# Nanobody variants against a Streptococcus RelE/StbE family addiction module toxin

Target sequence: MDYKIIYYTGALETLVEIKECIINNFKSETSAKKVVDNIMQKISALEIFPEVGFDADERFGKTLDKRHKTRGLTIEKDYIALYFVNDEKKEVIITHIVSTRSDYVKLFK

Starting nanobody, numbered sequentially along the chain: QLQLVESGGGLVQAGGSMRLSCAASRNITIRPVGWHRQAPGKQRELVAKIWYGVPYYADSVKGRFTISRDNTKNTVYLQMNSLKVEDTAVYYCAALIITTVTIYWGQGTQVTVSS

The two are predicted to dock like this:
Amino acid sequence: MDYKIIYYTGALETLVEIKECIINNFKSETSAKKVVDNIMQKISALEIFPEVGFDADERFGKTLDKRHKTRGLTIEKDYIALYFVNDEKKEVIITHIVSTRSDYVKLFK
Amino acid sequence: QLQLVESGGGLVQAGGSMRLSCAASRNITIRPVGWHRQAPGKQRELVAKIWYGVPYYADSVKGRFTISRDNTKNTVYLQMNSLKVEDTAVYYCAALIITTVTIYWGQGTQVTVSS
Repeated sequence: MDYKIIYYTGALETLVEIKECIINNFKSETSAKKVVDNIMQKISALEIFPEVGFDADERFGKTLDKRHKTRGLTIEKDYIALYFVNDEKKEVIITHIVSTRSDYVKLFK
Repeated sequence: QLQLVESGGGLVQAGGSMRLSCAASRNITIRPVGWHRQAPGKQRELVAKIWYGVPYYADSVKGRFTISRDNTKNTVYLQMNSLKVEDTAVYYCAALIITTVTIYWGQGTQVTVSS
């Protein structure tokens, strides 16, 4: 069975915020939906290849969460999905979605 | 564009062996590549995958199946030994292009294991 994608509530809230930001700035619900759908479609590749995300602790030079290995998936140069994998349950847990243009490393003190 | 073509399927008796091939139209040396299968009326399931020479196997095929890669031919193989009727399915090759986060699938090759 393929891996199941599970989004933390905060990651889902970020997707909503992205959608609302695009609607407000470009007045186009269609464009906002396309961006969010594309992010989720790219994340769905982790159902098949959960191991392909970069080592986020290595990339950011600190342990982001000591309970699991944090991986990152860069999407369209604009976003990073941070996630970890539960191999026993066959789950990919999306913990954060961040903009590559933000100082997102500061979220992890 | 990446094209994947599976071959090597067919009919085989239980206990027998078969080797599937997945030929890629472009270099897949650094790409994750997997074999999946789908029996009629069932969900598609992972069989085996390989990335940077590190293989992973579903529990149902461990010890019986071996995934390998020939980088000079852009081809990934699935050697299937000790075949069981439960292994009957269409087998699909998949590869991921990491930079675009895009999965490419082959058309599939039928494997039928008779008792």

All structures and binding outcomes here are computed predictions, not experimental measurements.

## Trial 1

What do G34->P in CDR1 and K49->R in CDR2 together do to the starting nanobody?

Result: Predicted binding is weaker. Binder K49 formed a salt bridge with target E51, and binder G34 grazed target F49. The variant cannot be placed reliably, and neither replacement can be blamed alone.

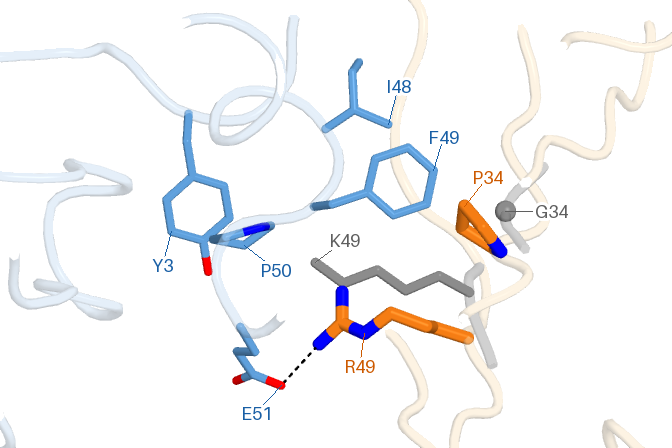
G34->P and K49->R, with old side chains gray, new ones orange, and target residues including F49 and E51 blue. These views use one predicted model apiece and draw its polar contacts as dashes; a bond that most other predictions lack is treated as absent in the text.

## Trial 2

How does the starting design respond to W51->Y in CDR2?

Result: The calculation disfavors it. Binder W51 lay against target E51 and V52, while the variant has no dependable pose. The smaller tyrosine ring may cover that surface less well.

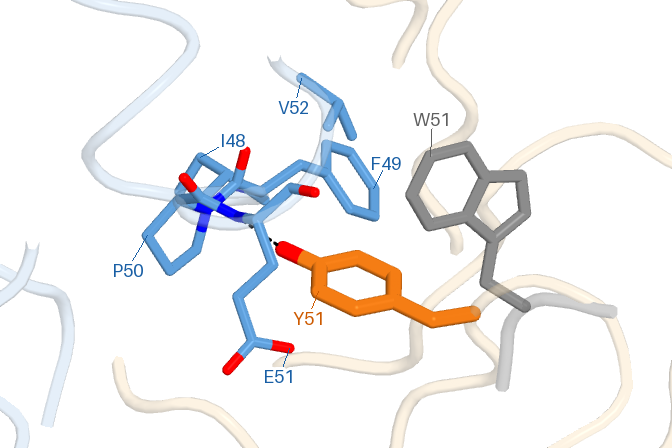
W51->Y beside target F49, E51 and V52.

## Trial 3

What follows from V101->S in CDR3?

Result: Binding is predicted to weaken. Binder V101 rested against target K42 and L73, and with serine the binding mode is uncertain. A small polar group probably suits leucine and lysine's hydrocarbon stem less well.

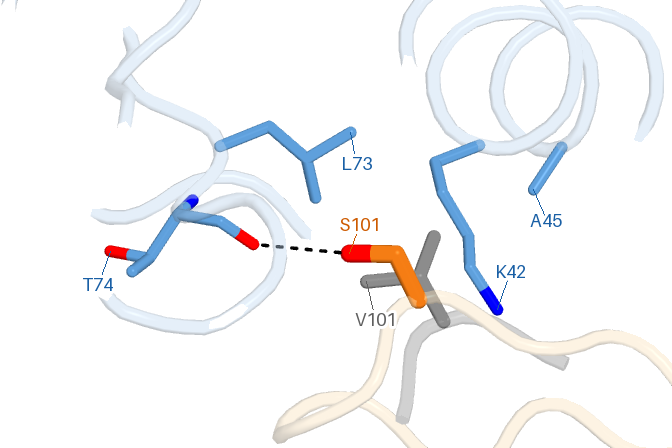
V101->S near target K42 and L73.

## Trial 4

What is the effect of I98->L in CDR3?

Result: Predicted binding is stronger, making this the best design so far. Binder I98 had no consistent target contact, whereas L98 meets target V52. Binder K49 also gains contact with target F49. Branching farther from the backbone may bring leucine's methyl groups within reach of the hydrophobic valine.

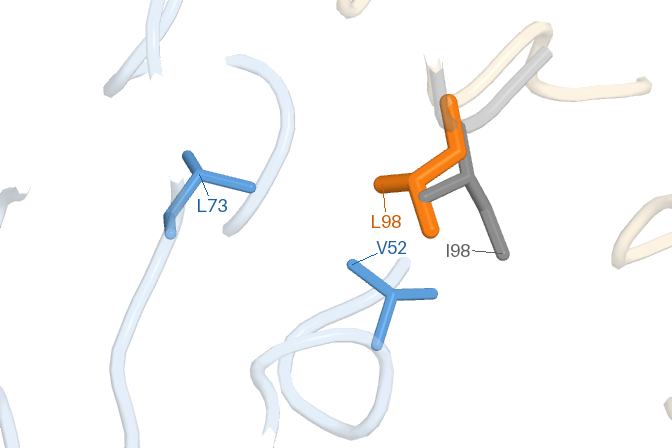
I98->L near target V52 and L73.

## Trial 5

With L98 carried forward, how does K49->S in CDR2 fare?

Result: It is strongly disfavored by the calculation. Binder K49 leaned on target F49 and E51 and paired with the glutamate's charge. Serine has neither that reach nor a positive charge, which may explain why no reliable complex emerges.

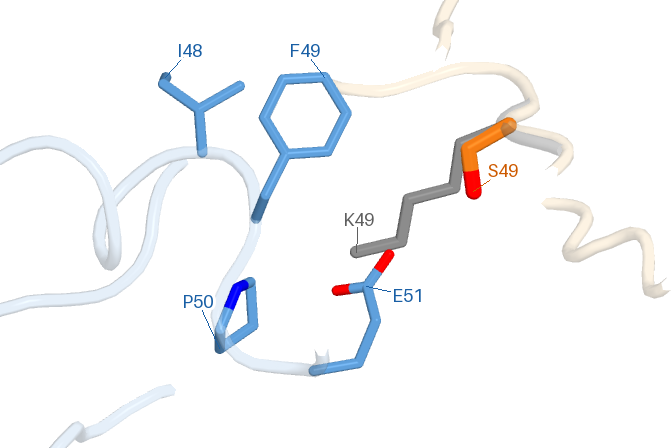
K49->S laid onto the earlier design's pose, near target F49 and E51.

## Trial 6

What does W51->Y do in the design carrying L98?

Result: Predicted binding is weaker than for the best design so far. Binder Y51 keeps tryptophan's contact with target V52 but loses that with target E51, and binder K49 parts from target F49. The broader indole ring seems better able to span this patch.

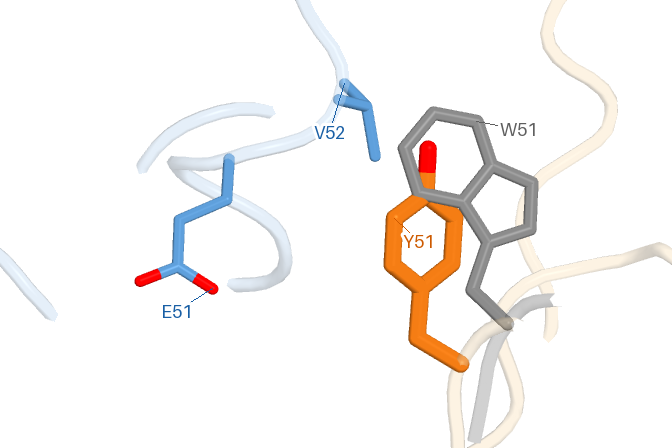
W51->Y beside target E51 and V52.

## Trial 7

How does K49->L compare with the best design so far?

Result: Predicted binding is far weaker. The variant lacks a trustworthy pose. Leucine could mimic the hydrocarbon stem that lysine laid against target F49, but it cannot form the salt bridge to target E51, suggesting that hydrophobicity alone is insufficient here.

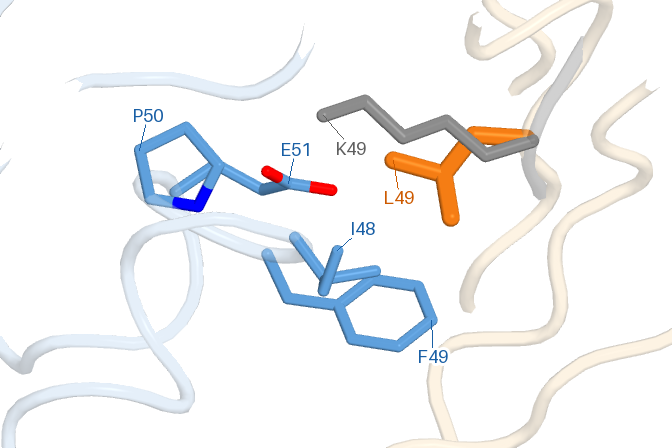
K49->L laid onto the earlier design's pose, near target F49 and E51.

## Trial 8

What happens when W51->K accompanies L96->M in CDR3?

Result: The pair is disfavored by the calculation. Binder M96 retains leucine's contacts with target F49 and V52. Binder K51 touches target E51 and hydrogen bonds to its backbone, but loses target V52 and sits near the positive target R71. Repulsion and lost packing may outweigh the new bond, though methionine could also contribute.

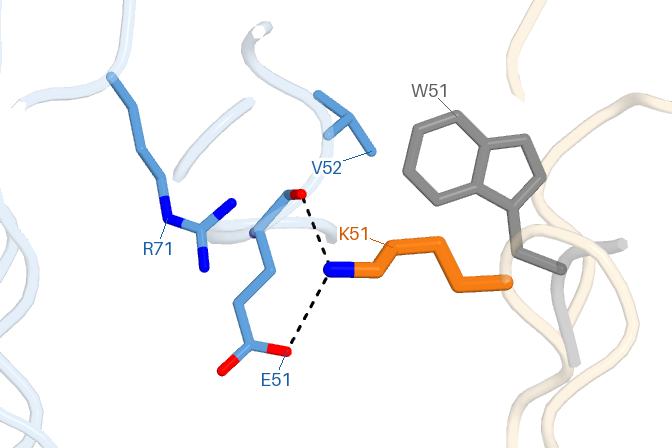
W51->K among target E51, V52 and R71.

## Trial 9

How do L98->D and T102->I, both in CDR3, affect the design?

Result: Together they weaken predicted binding. Binder D98 loses leucine's contact with target V52, and binder I102 only brushes target K42, to which threonine hydrogen bonded. Binder K49 also leaves target F49. Either a charge facing a nonpolar patch or the missing hydroxyl could be responsible.

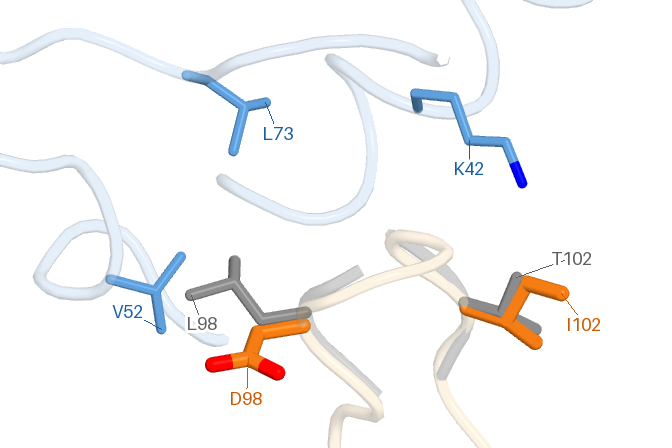
L98->D and T102->I with target K42, V52 and L73.

## Trial 10

What comes of V101->K?

Result: Binding is predicted to be much weaker. Valine fitted against target K42 and L73, but the lysine variant cannot be positioned with confidence. A long, charged side chain plausibly clashes with a site bordered by leucine and another lysine.

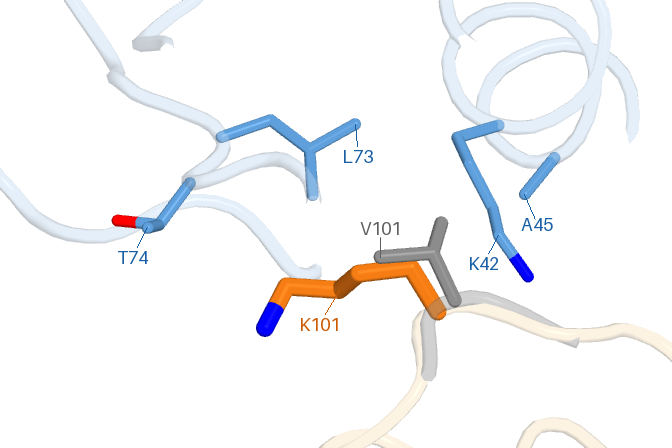
V101->K near target K42 and L73.

## Trial 11

Where do L98->R and T100->S in CDR3 leave the design?

Result: The calculation disfavors the combination. Binder S100 preserves threonine's backbone hydrogen bond to target K42. Binder R98 trades nonpolar contact with target V52 for a hydrogen bond to its backbone, and binder K49 loses touch with target F49. That trade may be costly, but neither replacement is tested alone.

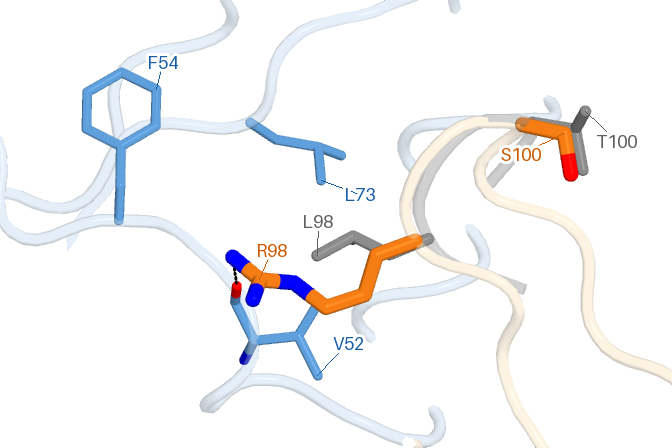
L98->R and T100->S with target V52, F54 and L73.

## Trial 12

How do K49->N and L96->Y fare together?

Result: Predicted binding is far weaker. Binder K49 paired with target E51, and binder L96 nestled against target F49 and V52. The variant has no reliable placement. Asparagine cannot supply the salt bridge and tyrosine may crowd the hydrophobic patch, but their effects cannot be separated.

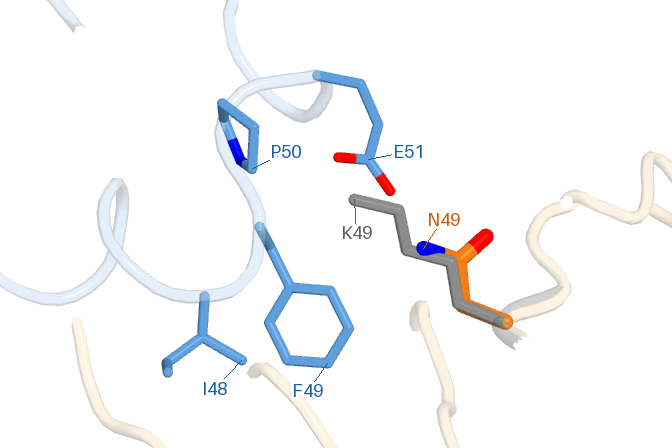
K49->N laid onto the earlier design's pose, near target F49 and E51.

## Trial 13

What does the aromatic replacement K49->F do?

Result: The calculation strongly disfavors it. Lysine engaged target F49 and E51, and no convincing pose replaces that arrangement. Phenylalanine could in principle stack with the target's ring, but like serine and leucine it is uncharged, which again points to the salt bridge.

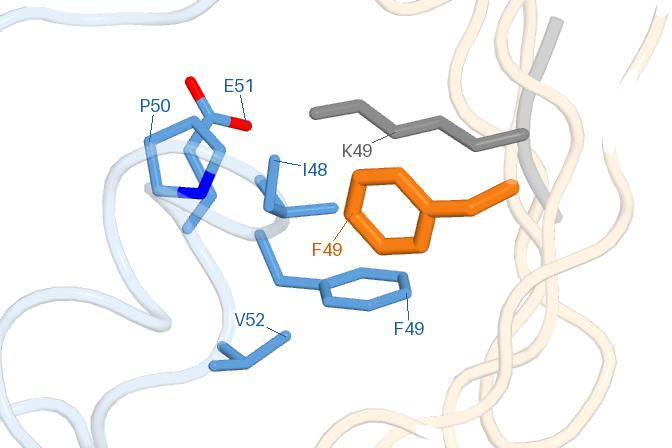
K49->F beside target F49, E51 and V52.

## Trial 14

How does T102->Q compare with the best design so far?

Result: Predicted binding is essentially unchanged, and T102 stays. Binder Q102 hydrogen bonds to target K42 as threonine did, although binder K49 loses contact with target F49. The position appears to tolerate a longer polar side chain that keeps the bond.

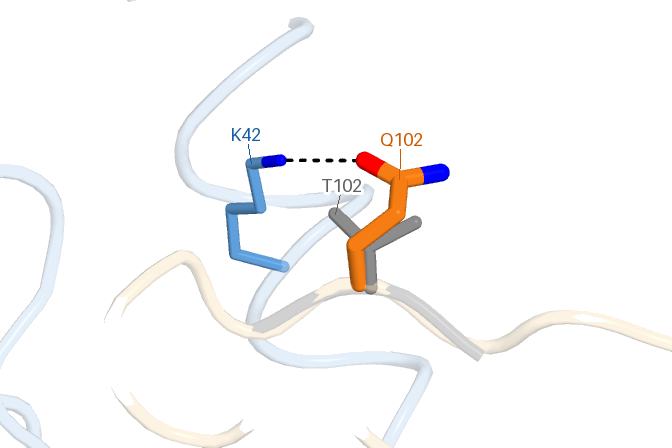
T102->Q beside target K42.

## Trial 15

What is the outcome of V101->Y?

Result: Much weaker binding is predicted. Valine sat against target K42 and L73, while the tyrosine variant's placement is uncertain. Taken with serine and lysine, this suggests that the site prefers a side chain both compact and nonpolar.

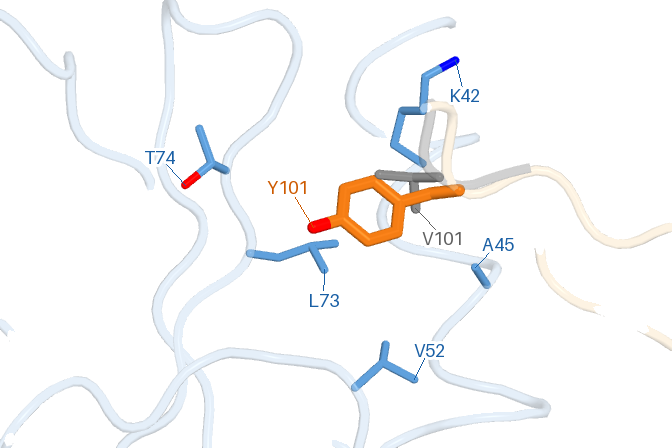
V101->Y near target K42, A45 and L73.

## Trial 16

What does I103->L in CDR3 change?

Result: It is favored by the calculation and joins L98 in the best design so far. Binder L103 touches the same target residues as isoleucine: helical A45 and I48, and F49 in the adjoining loop. Leucine may fit this hydrophobic surface more comfortably, but the contacts alone do not explain the gain.

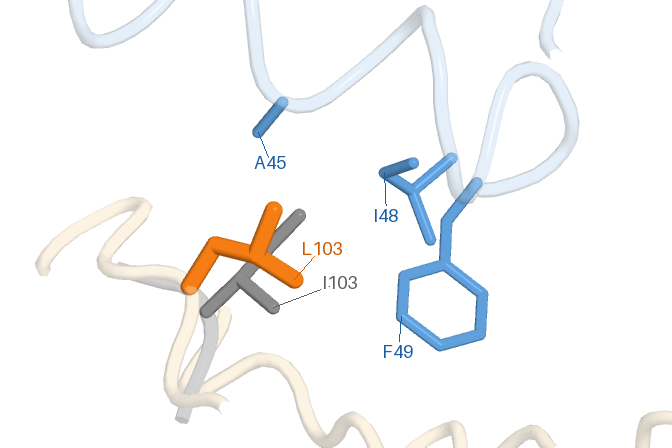
I103->L beside target A45, I48 and F49.

## Trial 17

With L98 and L103 in place, what do I30->G and R31->Q in CDR1 do?

Result: Predicted binding is stronger, and both replacements are kept. Neither position contacts the target consistently before or after, but binder L96 now also reaches target A45. Altered loop flexibility or the loss of a positive charge might act indirectly, though neither replacement can be credited alone.

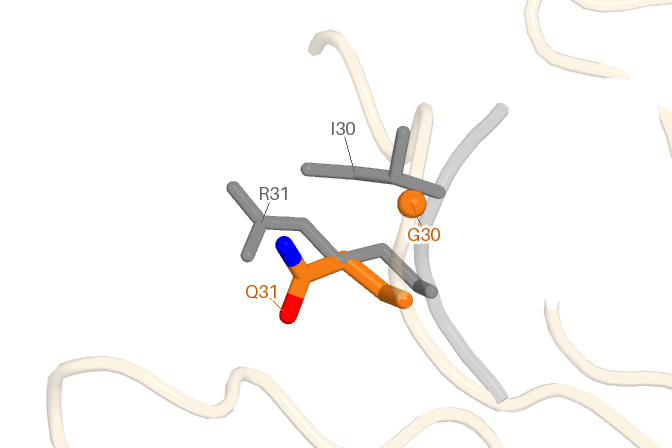
I30->G and R31->Q, with no target residue close enough to be drawn.

## What this target wants from a binder

The best design overall carries I30->G, R31->Q, I98->L and I103->L. Its predicted binding is far stronger than the starting nanobody's, and its interface is modelled with confidence.

Final sequence: QLQLVESGGGLVQAGGSMRLSCAASRNITGQPVGWHRQAPGKQRELVAKIWYGVPYYADSVKGRFTISRDNTKNTVYLQMNSLKVEDTAVYYCAALILTTVTLYWGQGTQVTVSS

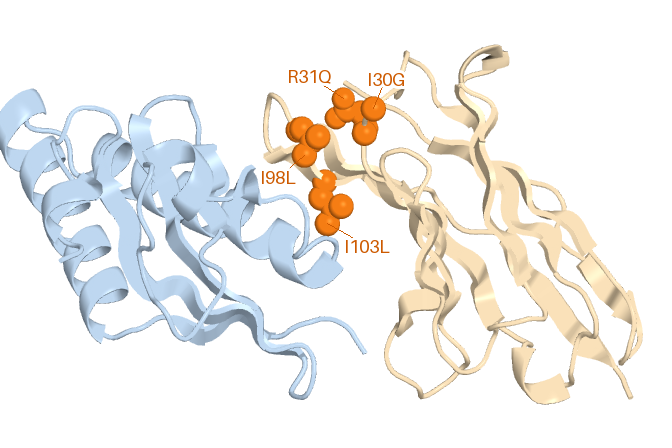
The final complex, with the target pale blue, the binder pale orange, and side chains that differ from the start as orange spheres.

The predictions favor hydrophobic cover over target A45, I48, F49, V52 and L73. Binder leucines 96, 98 and 103 and the compact V101 supply much of it, with leucine preferred over isoleucine at 98 and 103. The broad ring of binder W51 spans target E51 and V52. Binder P32 and W105 also touch this surface but are never varied.

Among polar contacts, the predictions favor binder K49 paired with target E51. The binder's backbone at 100 and a threonine or glutamine at 102 hydrogen bond to target K42, while the untested framework R44 forms a salt bridge with target D2. Outside the direct contacts, binder G30 and Q31 are favored as a pair.

The calculation argues most strongly against uncharged residues at binder position 49 and lysine or tyrosine at 101. It also disfavors serine at 101 and tyrosine at 51. Charged residues at 51 or 98, a nonpolar residue at 102 and arginine at 49 look unpromising too, though that evidence comes only from paired replacements.